Our starting design is a helical minibinder of 64 residues, and its target is an Lrp/AsnC family transcriptional regulator from Flavobacterium.

The target sequence: MDKIDARILNVLQKDCTISVKDVAALVGLSYSPTYERIRHLEDLGVIKKRAAILDPYKVGIKLFAYCNITLKMQSKEHLLAFENIIIDIPEIMEITSLSGVYDYMLKIATRDIESYNDFIINKLANIPNIGQYHSNIVMSMIKNETIYPLSED

The starting binder: SEDARRREMVRETLASLDGKSSDAQNWGKIAISMLQYALETGNEEIARQGEAAYEIYVARYGNQ

Folding the sequences together gives this model.
């Protein structure tokens, strides 16, 4: 990945709906080499996918929680079993394996605190091997960026 | 006033946390944090959710 690819990616990370013509103008290339570079970045999987980013409040998602999880048993078999159970639960937006005192951090999105309580009781509580969990409710999302800092030098 | 009632929920919850289970303390602290944030910012949606968290706490853990 060269400096020109980084310029293209910085444009597309901000707005992936911009036309190839407009990307070319912004990065100082003509249409054809810009198109070929974008296609190559897609073929390599550097551009992983293109998707709309929603305002969660406007679609009825009014609560985010970060839930720290400690398992009772932490063998490789038990870690995989836990992950396989939770990977498809739609309220769970992110699952991160952690170093330190917690085994996982889950990012959970629900309509509100009542729905979060329902999720805890009806889904989380039924998962085997959870030792402890601790909920951290998001009061405000000050910064939530998907843009990676790429050097154009 | 609504603010006075919410402050009372915070005080009552805080006074009741000692000696309760880890789950009870987690839910009690959720209610306290949301209500305090709402009192400081005037955010009524967080106030409503904080009141709901308080009701969950009292209903589920009030007998611990």
């Amino acid at each position: 990945m060269d400096k020109i690819d980084a310029r293209i990616l910085n444009v597309l990370q901000k707005d992936c709906t911009i036309s190839v013509k407009d990307v070319a103008a912004l990065v100082g290339l003509s249409y054809s080499p810009t198109y070929e570079r974008i296609r190559h970045l897609e073929d390599l999987g550097v551009i992983k996918k293109r998707a709309a980013i929603l305002d969660p409040y406007k679609v009825g998602i009014k609560l985010f929680a970060y839930c720290n999880i400690t398992l009772k048993m932490q063998s490789k078999e038990h870690l995989l079993a836990f992950e396989n159970i939770i990977i498809d639960i739609p309220e769970i937006m992110e699952i991160t394996s952690l170093s330190g005192v917690y085994d996982y951090m889950l990012k959970i999105a629900t309509r509100d605190i009542e729905s979060y309580n329902d999720f805890i009781i009806n889904k989380l509580a039924n998962i085997p091997n959870i030792g402890q969990y601790h909920s951290n409710i998001v009061m405000s999302m000050i910064k939530n960026e998907t843009i990676y800092p790429l050097s154009e030098d | 006033s609504e603010d006075a009632r919410r402050r009372e929920m915070v005080r009552e919850t805080l006074a009741s946390l000692d000696g309760k289970s880890s789950d009870a303390q987690n839910w009690g602290k959720i209610a306290i944090s949301m209500l305090q944030y709402a009192l400081e910012t005037g955010n009524e949606e967080i106030a409503r959710q904080g009141e709901a968290a308080y009701e969950i706490y009292v209903a589920r853990y009030g007998n611990q």

Every structure here is a prediction, and every effect on binding comes from a calculation on the interface rather than from an experiment.

The binder sits on its second and third helices. On helix 2, N26 hydrogen-bonds to a target strand at H134 and S135, and W27 rests against a target helix. Further along, I30, M34 and Y37 cover a nonpolar stretch formed by the target's I137 and M139. Helix 3 brings R48 to the acidic target residues D112 and E114, Q49 to the target backbone, and I56 and R60 to the target's N117.

## Mutant 1: D23E

We begin on helix 2, where the binder's D23 only grazes the target's Y133, and lengthen it with D23E. The mutant scores above the starting design. E23 both hydrogen-bonds to Y133 and lies against it, so the extra methylene probably supplies reach that aspartate lacks. We carry E23 forward.

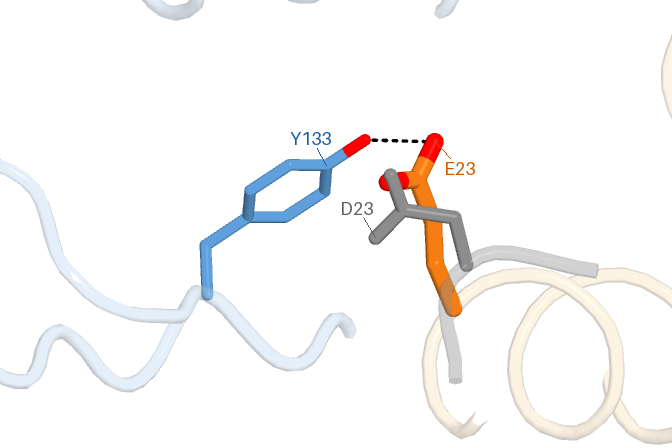
D23E beside target Y133, with the old side chain in gray, the new one in orange and target residues in blue. Each close-up shows one of several predicted models, with close polar atoms joined by dashes; only those that persist from model to model count as bonds in the text.

## Mutant 2: K29E

K29, also on helix 2, has no lasting contact with the target, and K29E reverses its charge. The mutation is predicted to boost binding, and we keep it. E29 merely brushes the target's H134, which explains little, though a broader electrostatic effect is possible.

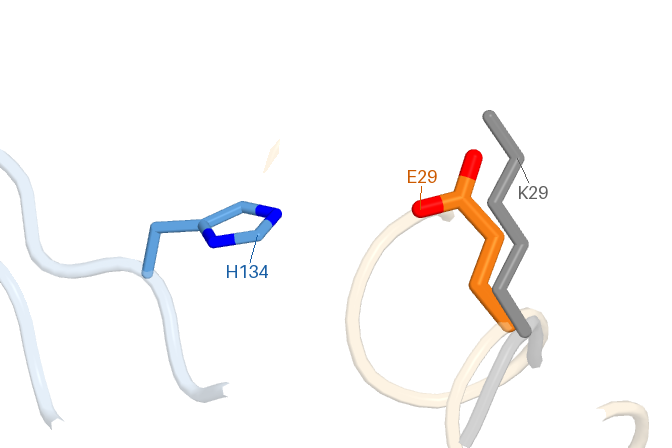
K29E with target H134.

## Mutant 3: Y37I

Y37I replaces a helix 2 tyrosine that leans on the target's M139. Against the best design so far, which carries E23 and E29, it ranks worse. I37 still touches M139, but the binder's I46 loses that methionine, M34 leaves target I137, and E23 stops packing on target Y133. The broad ring may help seat the helix in a way that isoleucine cannot.

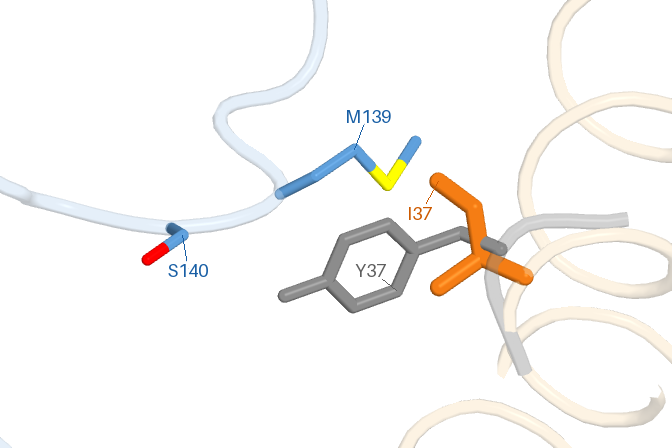
Y37I with target M139 and S140.

## Mutant 4: R48Y

On helix 3, R48 forms salt bridges with the target's D112 and E114. With R48Y, the design is less likely to bind, by the model. The tyrosine finds no stable partner, and other contacts lapse, including the hydrogen bond from N26 to target H134. A neutral ring seems a poor substitute for a positive charge beside this acidic patch.

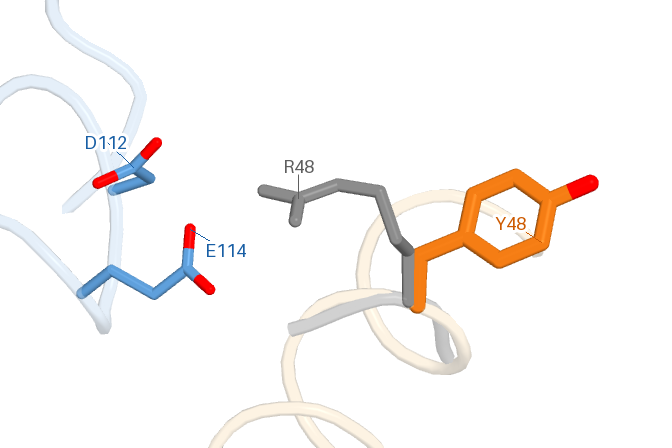
R48Y with target D112 and E114.

## Mutant 5: E45P

In the best design so far, E45 of helix 3 lies against the target's K62. Here we try E45P, and get a poorer predicted binder. Proline makes no regular contact, R48 loses its salt bridges, and Q49 no longer packs on target I113. Losing the negative charge may matter, and proline could also distort the helix.

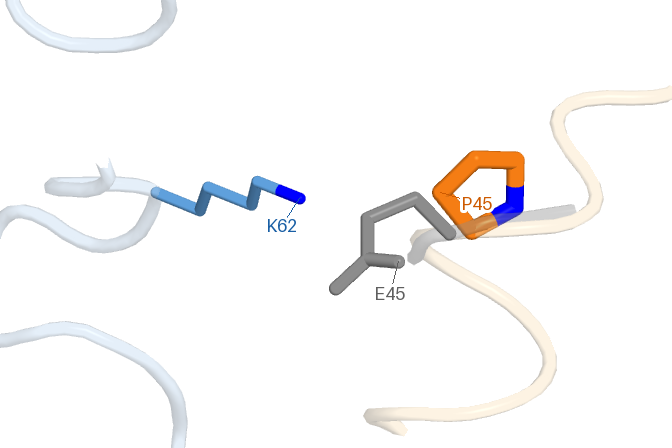
E45P with target K62.

## Mutant 6: E45Q

E45Q keeps the shape of the side chain that meets target K62 but removes its charge. This mutant scores below the best design so far. Q45 gains a hydrogen bond to the K62 backbone, yet R48's salt bridges vanish again and I46 leaves target M139. Since both neutral replacements cost those bridges, the glutamate may help position R48. E45 stays.

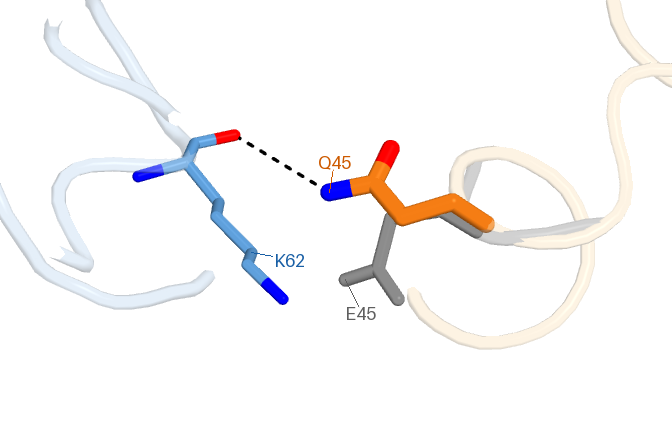
E45Q with target K62.

## Mutant 7: A53W

A53 on helix 3 makes only glancing contact with the target's I113, and A53W puts the largest side chain there. The mutant ranks far worse. No reliable bound arrangement emerges, so we cannot read its contacts. Most likely there is too little room for an indole ring.

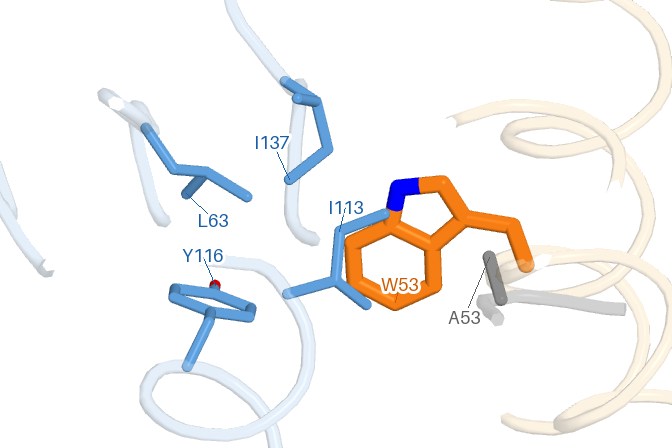
A53W with target L63, I113, Y116 and I137.

## Mutant 8: N26I

Back on helix 2, N26 packs against target H134 and hydrogen-bonds to it and to the S135 backbone. N26I is predicted to diminish binding sharply. Isoleucine settles against target Y133 instead, while E23 loses its hold on that tyrosine and E45 leaves target K62. A hydrocarbon side chain cannot satisfy the strand's polar groups, which probably accounts for much of the drop.

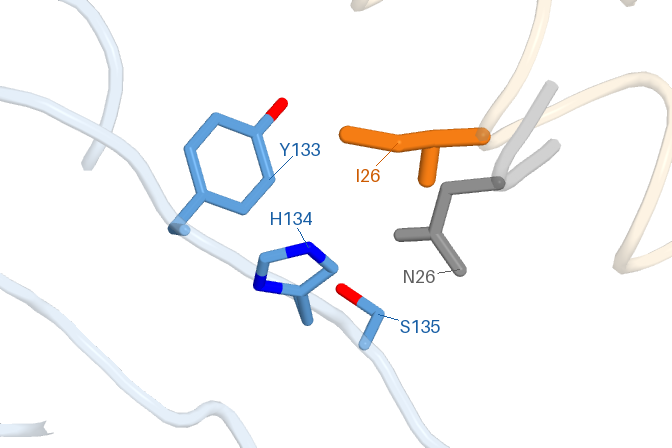
N26I with target Y133, H134 and S135.

## Mutant 9: N26D

N26D trades the amide facing target H134 and S135 for a carboxylate of nearly the same shape. The result is a poorer predicted binder. D26 retains the original contacts and even adds a hydrogen bond to S135, so the contacts alone do not explain it. Perhaps drawing a charge out of water costs more than the new bond repays.

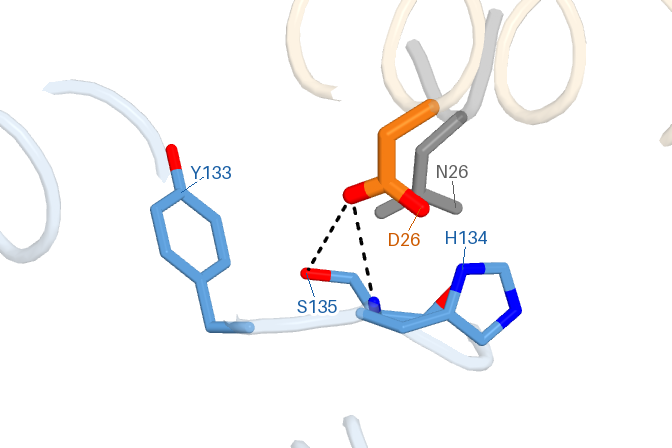
N26D with target Y133, H134 and S135.

## Mutant 10: N26H

With N26H, a polar ring replaces the asparagine bonded to target H134 and S135. By the model, this mutant is much less likely to bind. H26 packs on both residues and keeps the S135 backbone bond, but loses the bond to H134. Although I56 picks up target E114, E23 parts from target Y133 and E45 from target K62. The ring's bulk may shift the whole binder.

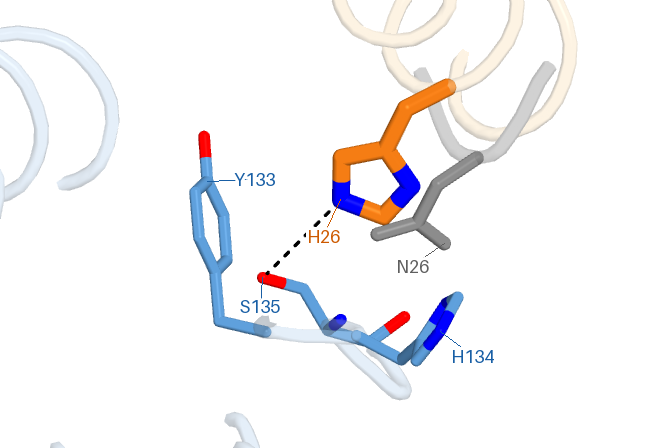
N26H with target Y133, H134 and S135.

## Mutant 11: Q49R

Q49 on helix 3 hydrogen-bonds to the target backbone at K62 and I113, and nestles against D112 and I113. The mutation Q49R scores far below the best design so far, and the complex can no longer be modelled with confidence. Glutamine's amide can both donate and accept hydrogen bonds, whereas arginine is longer and only donates, so it plausibly cannot fit this site.

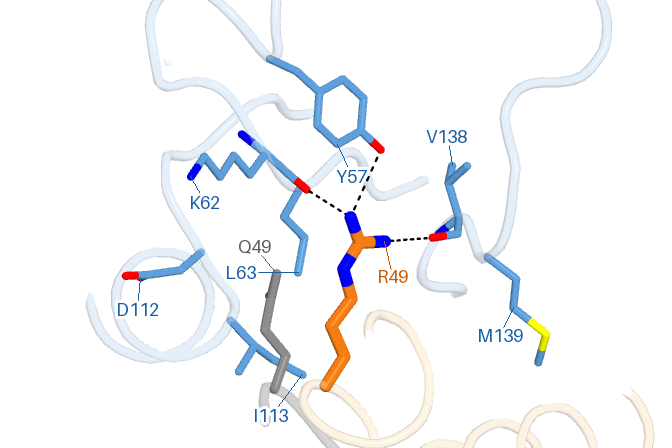
Q49R with target Y57, K62, L63, D112, I113, V138 and M139.

## Mutant 12: R48Q

R48Q swaps the arginine paired with target D112 and E114 for a flexible, neutral side chain. It ranks worse. Like tyrosine, glutamine holds no consistent contact, and nearby E45, I46 and Q49 each lose packing against the target. Together, the two replacements suggest that polarity is not enough here, and that arginine's charge and reach matter.

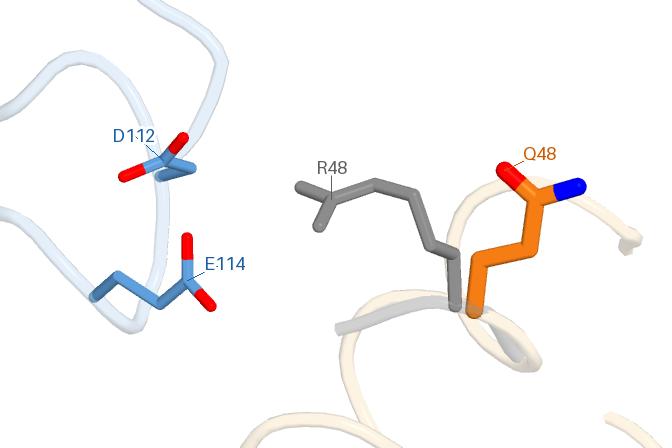
R48Q with target D112 and E114.

## Mutant 13: W27Y

W27 of helix 2 lies across the target's I113, Y116 and N117, and in the best design so far it also hydrogen-bonds to target Y133. W27Y gives a far poorer predicted binder. The smaller ring keeps I113 and N117 but misses Y116 and Y133. I56 gains target E114, while E45 loses its contact and R48 its salt bridges. Tryptophan appears to suit this spot through both its broad face and its ring NH.

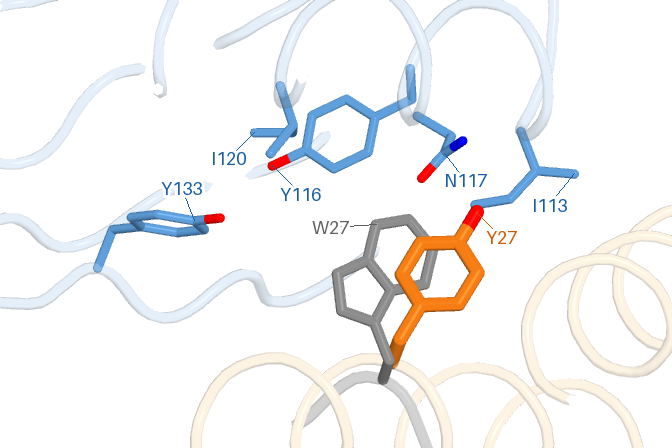
W27Y with target I113, Y116, N117, I120 and Y133.

## Mutant 14: N26Q

N26Q extends the amide that meets target H134 and S135 by one methylene. The model predicts that binding is greatly diminished. Q26 bonds to the backbone of target Y133 and S135 and still packs on H134, but no longer hydrogen-bonds to it. E23, E45 and I46 all lose packing, as though the longer side chain nudges the binder out of place.

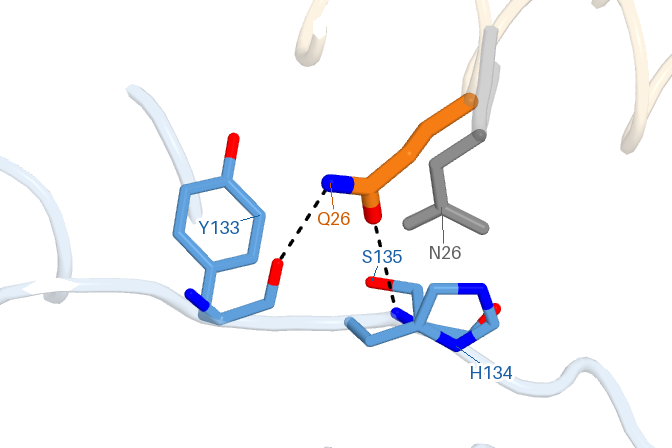
N26Q with target Y133, H134 and S135.

## Mutant 15: Y61F

Y61, near the end of helix 3, has no persistent contact with the target. Y61F removes its hydroxyl, and the mutant ranks better, becoming the best design so far. F61 does not engage the target either. Elsewhere, I56 gains target I113, while E45 leaves target K62 and I46 leaves target M139. The benefit may come from a subtle reseating of helix 3, but the contacts do not settle it.

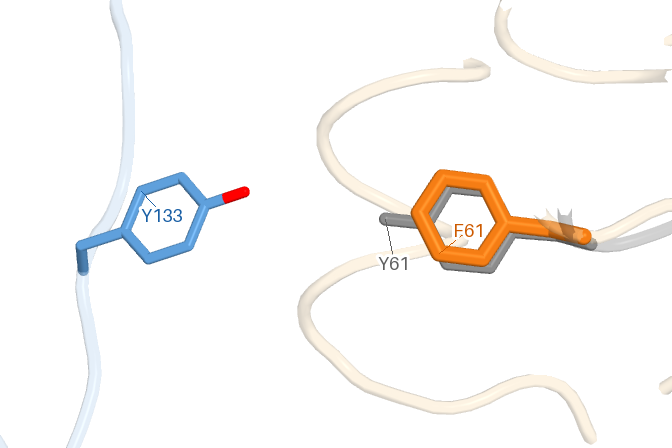
Y61F with target Y133.

## Mutant 16: N26Q with F61

Now we apply N26Q to the design carrying F61, where N26 packs on target H134 and bonds to the S135 backbone. The mutant scores below that design, though the gap is smaller than last time. Q26 again reaches the backbone of target Y133 and S135 and packs on H134, with no losses elsewhere. An added hydrogen bond does not seem to make up for a less suitable length.

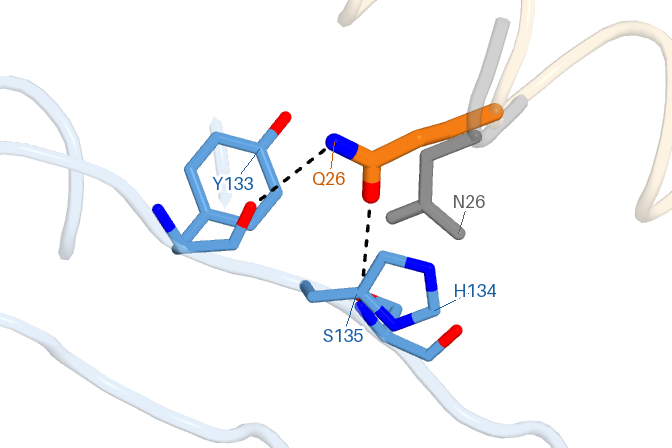
N26Q with target Y133, H134 and S135.

## Mutant 17: E23D

E23 hydrogen-bonds to the target's Y133 and rests against it, and E23D restores the starting residue. By the model, the design becomes less likely to bind. D23 scarcely reaches Y133, and W27 also loses its hydrogen bond to that tyrosine. This supports our earlier reading about reach, and hints that E23 helps hold Y133 in place for W27.

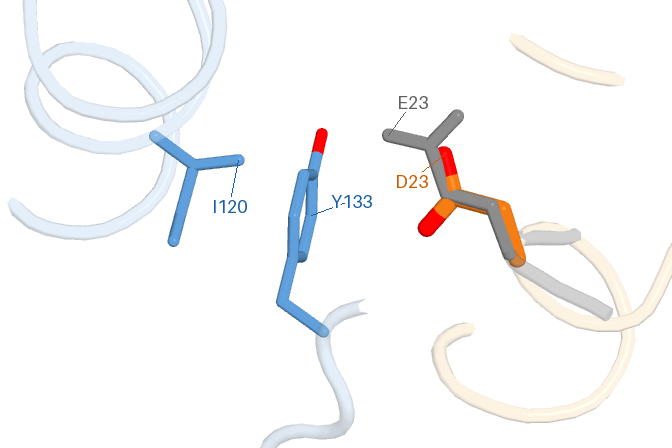
E23D with target I120 and Y133.

## Mutant 18: M34V

M34 on helix 2 spans the target's I137 and M139. Shortening it with M34V is predicted to diminish binding. Valine keeps M139 but falls short of I137, so methionine's long, flexible chain probably covers this nonpolar patch more fully.

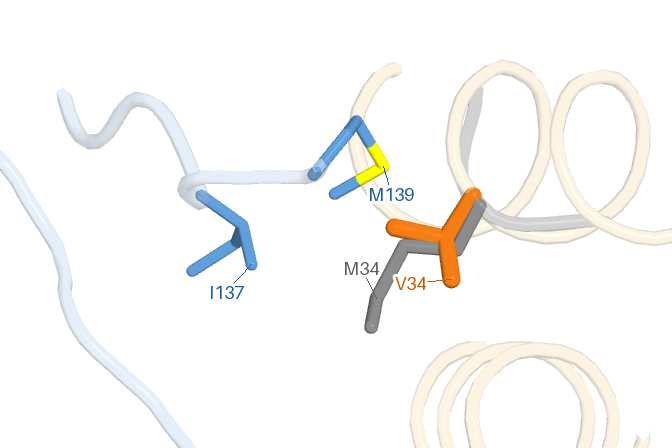
M34V with target I137 and M139.

## What this target wants

The best design overall is mutant 15, which combines D23E, K29E and Y61F. It ranks far better than the starting design, and its interface is predicted with confidence.

Its sequence: SEDARRREMVRETLASLDGKSSEAQNWGEIAISMLQYALETGNEEIARQGEAAYEIYVARFGNQ

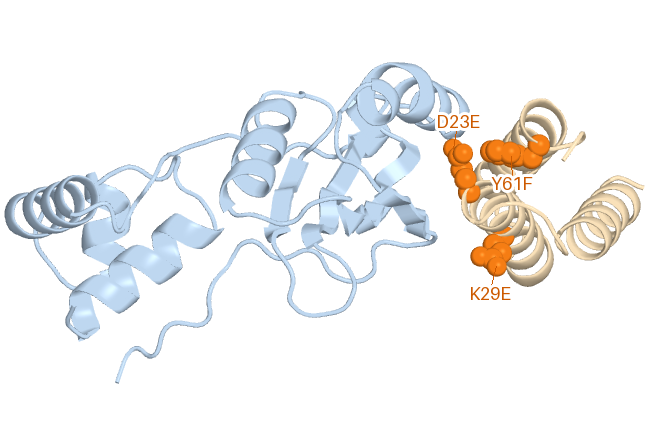
The whole final complex, with the target in pale blue, the binder in pale orange and the side chains that differ from the start as orange spheres.

On helix 2, the predictions favor a short, neutral amide at N26 against the target strand, and the full indole of W27 against the target helix. They favor a glutamate at position 23, long enough to reach target Y133, and ample nonpolar surface from M34 and Y37 over target I137 and M139.

On helix 3, they favor the positive charge of R48 by the target's acidic patch, where the final design pairs it with E114. They also favor the amide of Q49 against the target backbone, a small residue at 53, and glutamate at 45. E29 and F61 help for reasons that remain unclear, while the contacts of I30, A52, I56 and R60 go untested.

The largest predicted penalties come from putting bulkier residues at 26, 49 or 53, or from shrinking W27. Neutralizing E45 or R48, or trimming M34 or Y37, is also disfavored. And a new hydrogen bond is no guarantee: in these models, it counts for little unless the side chain's size and charge also suit the site.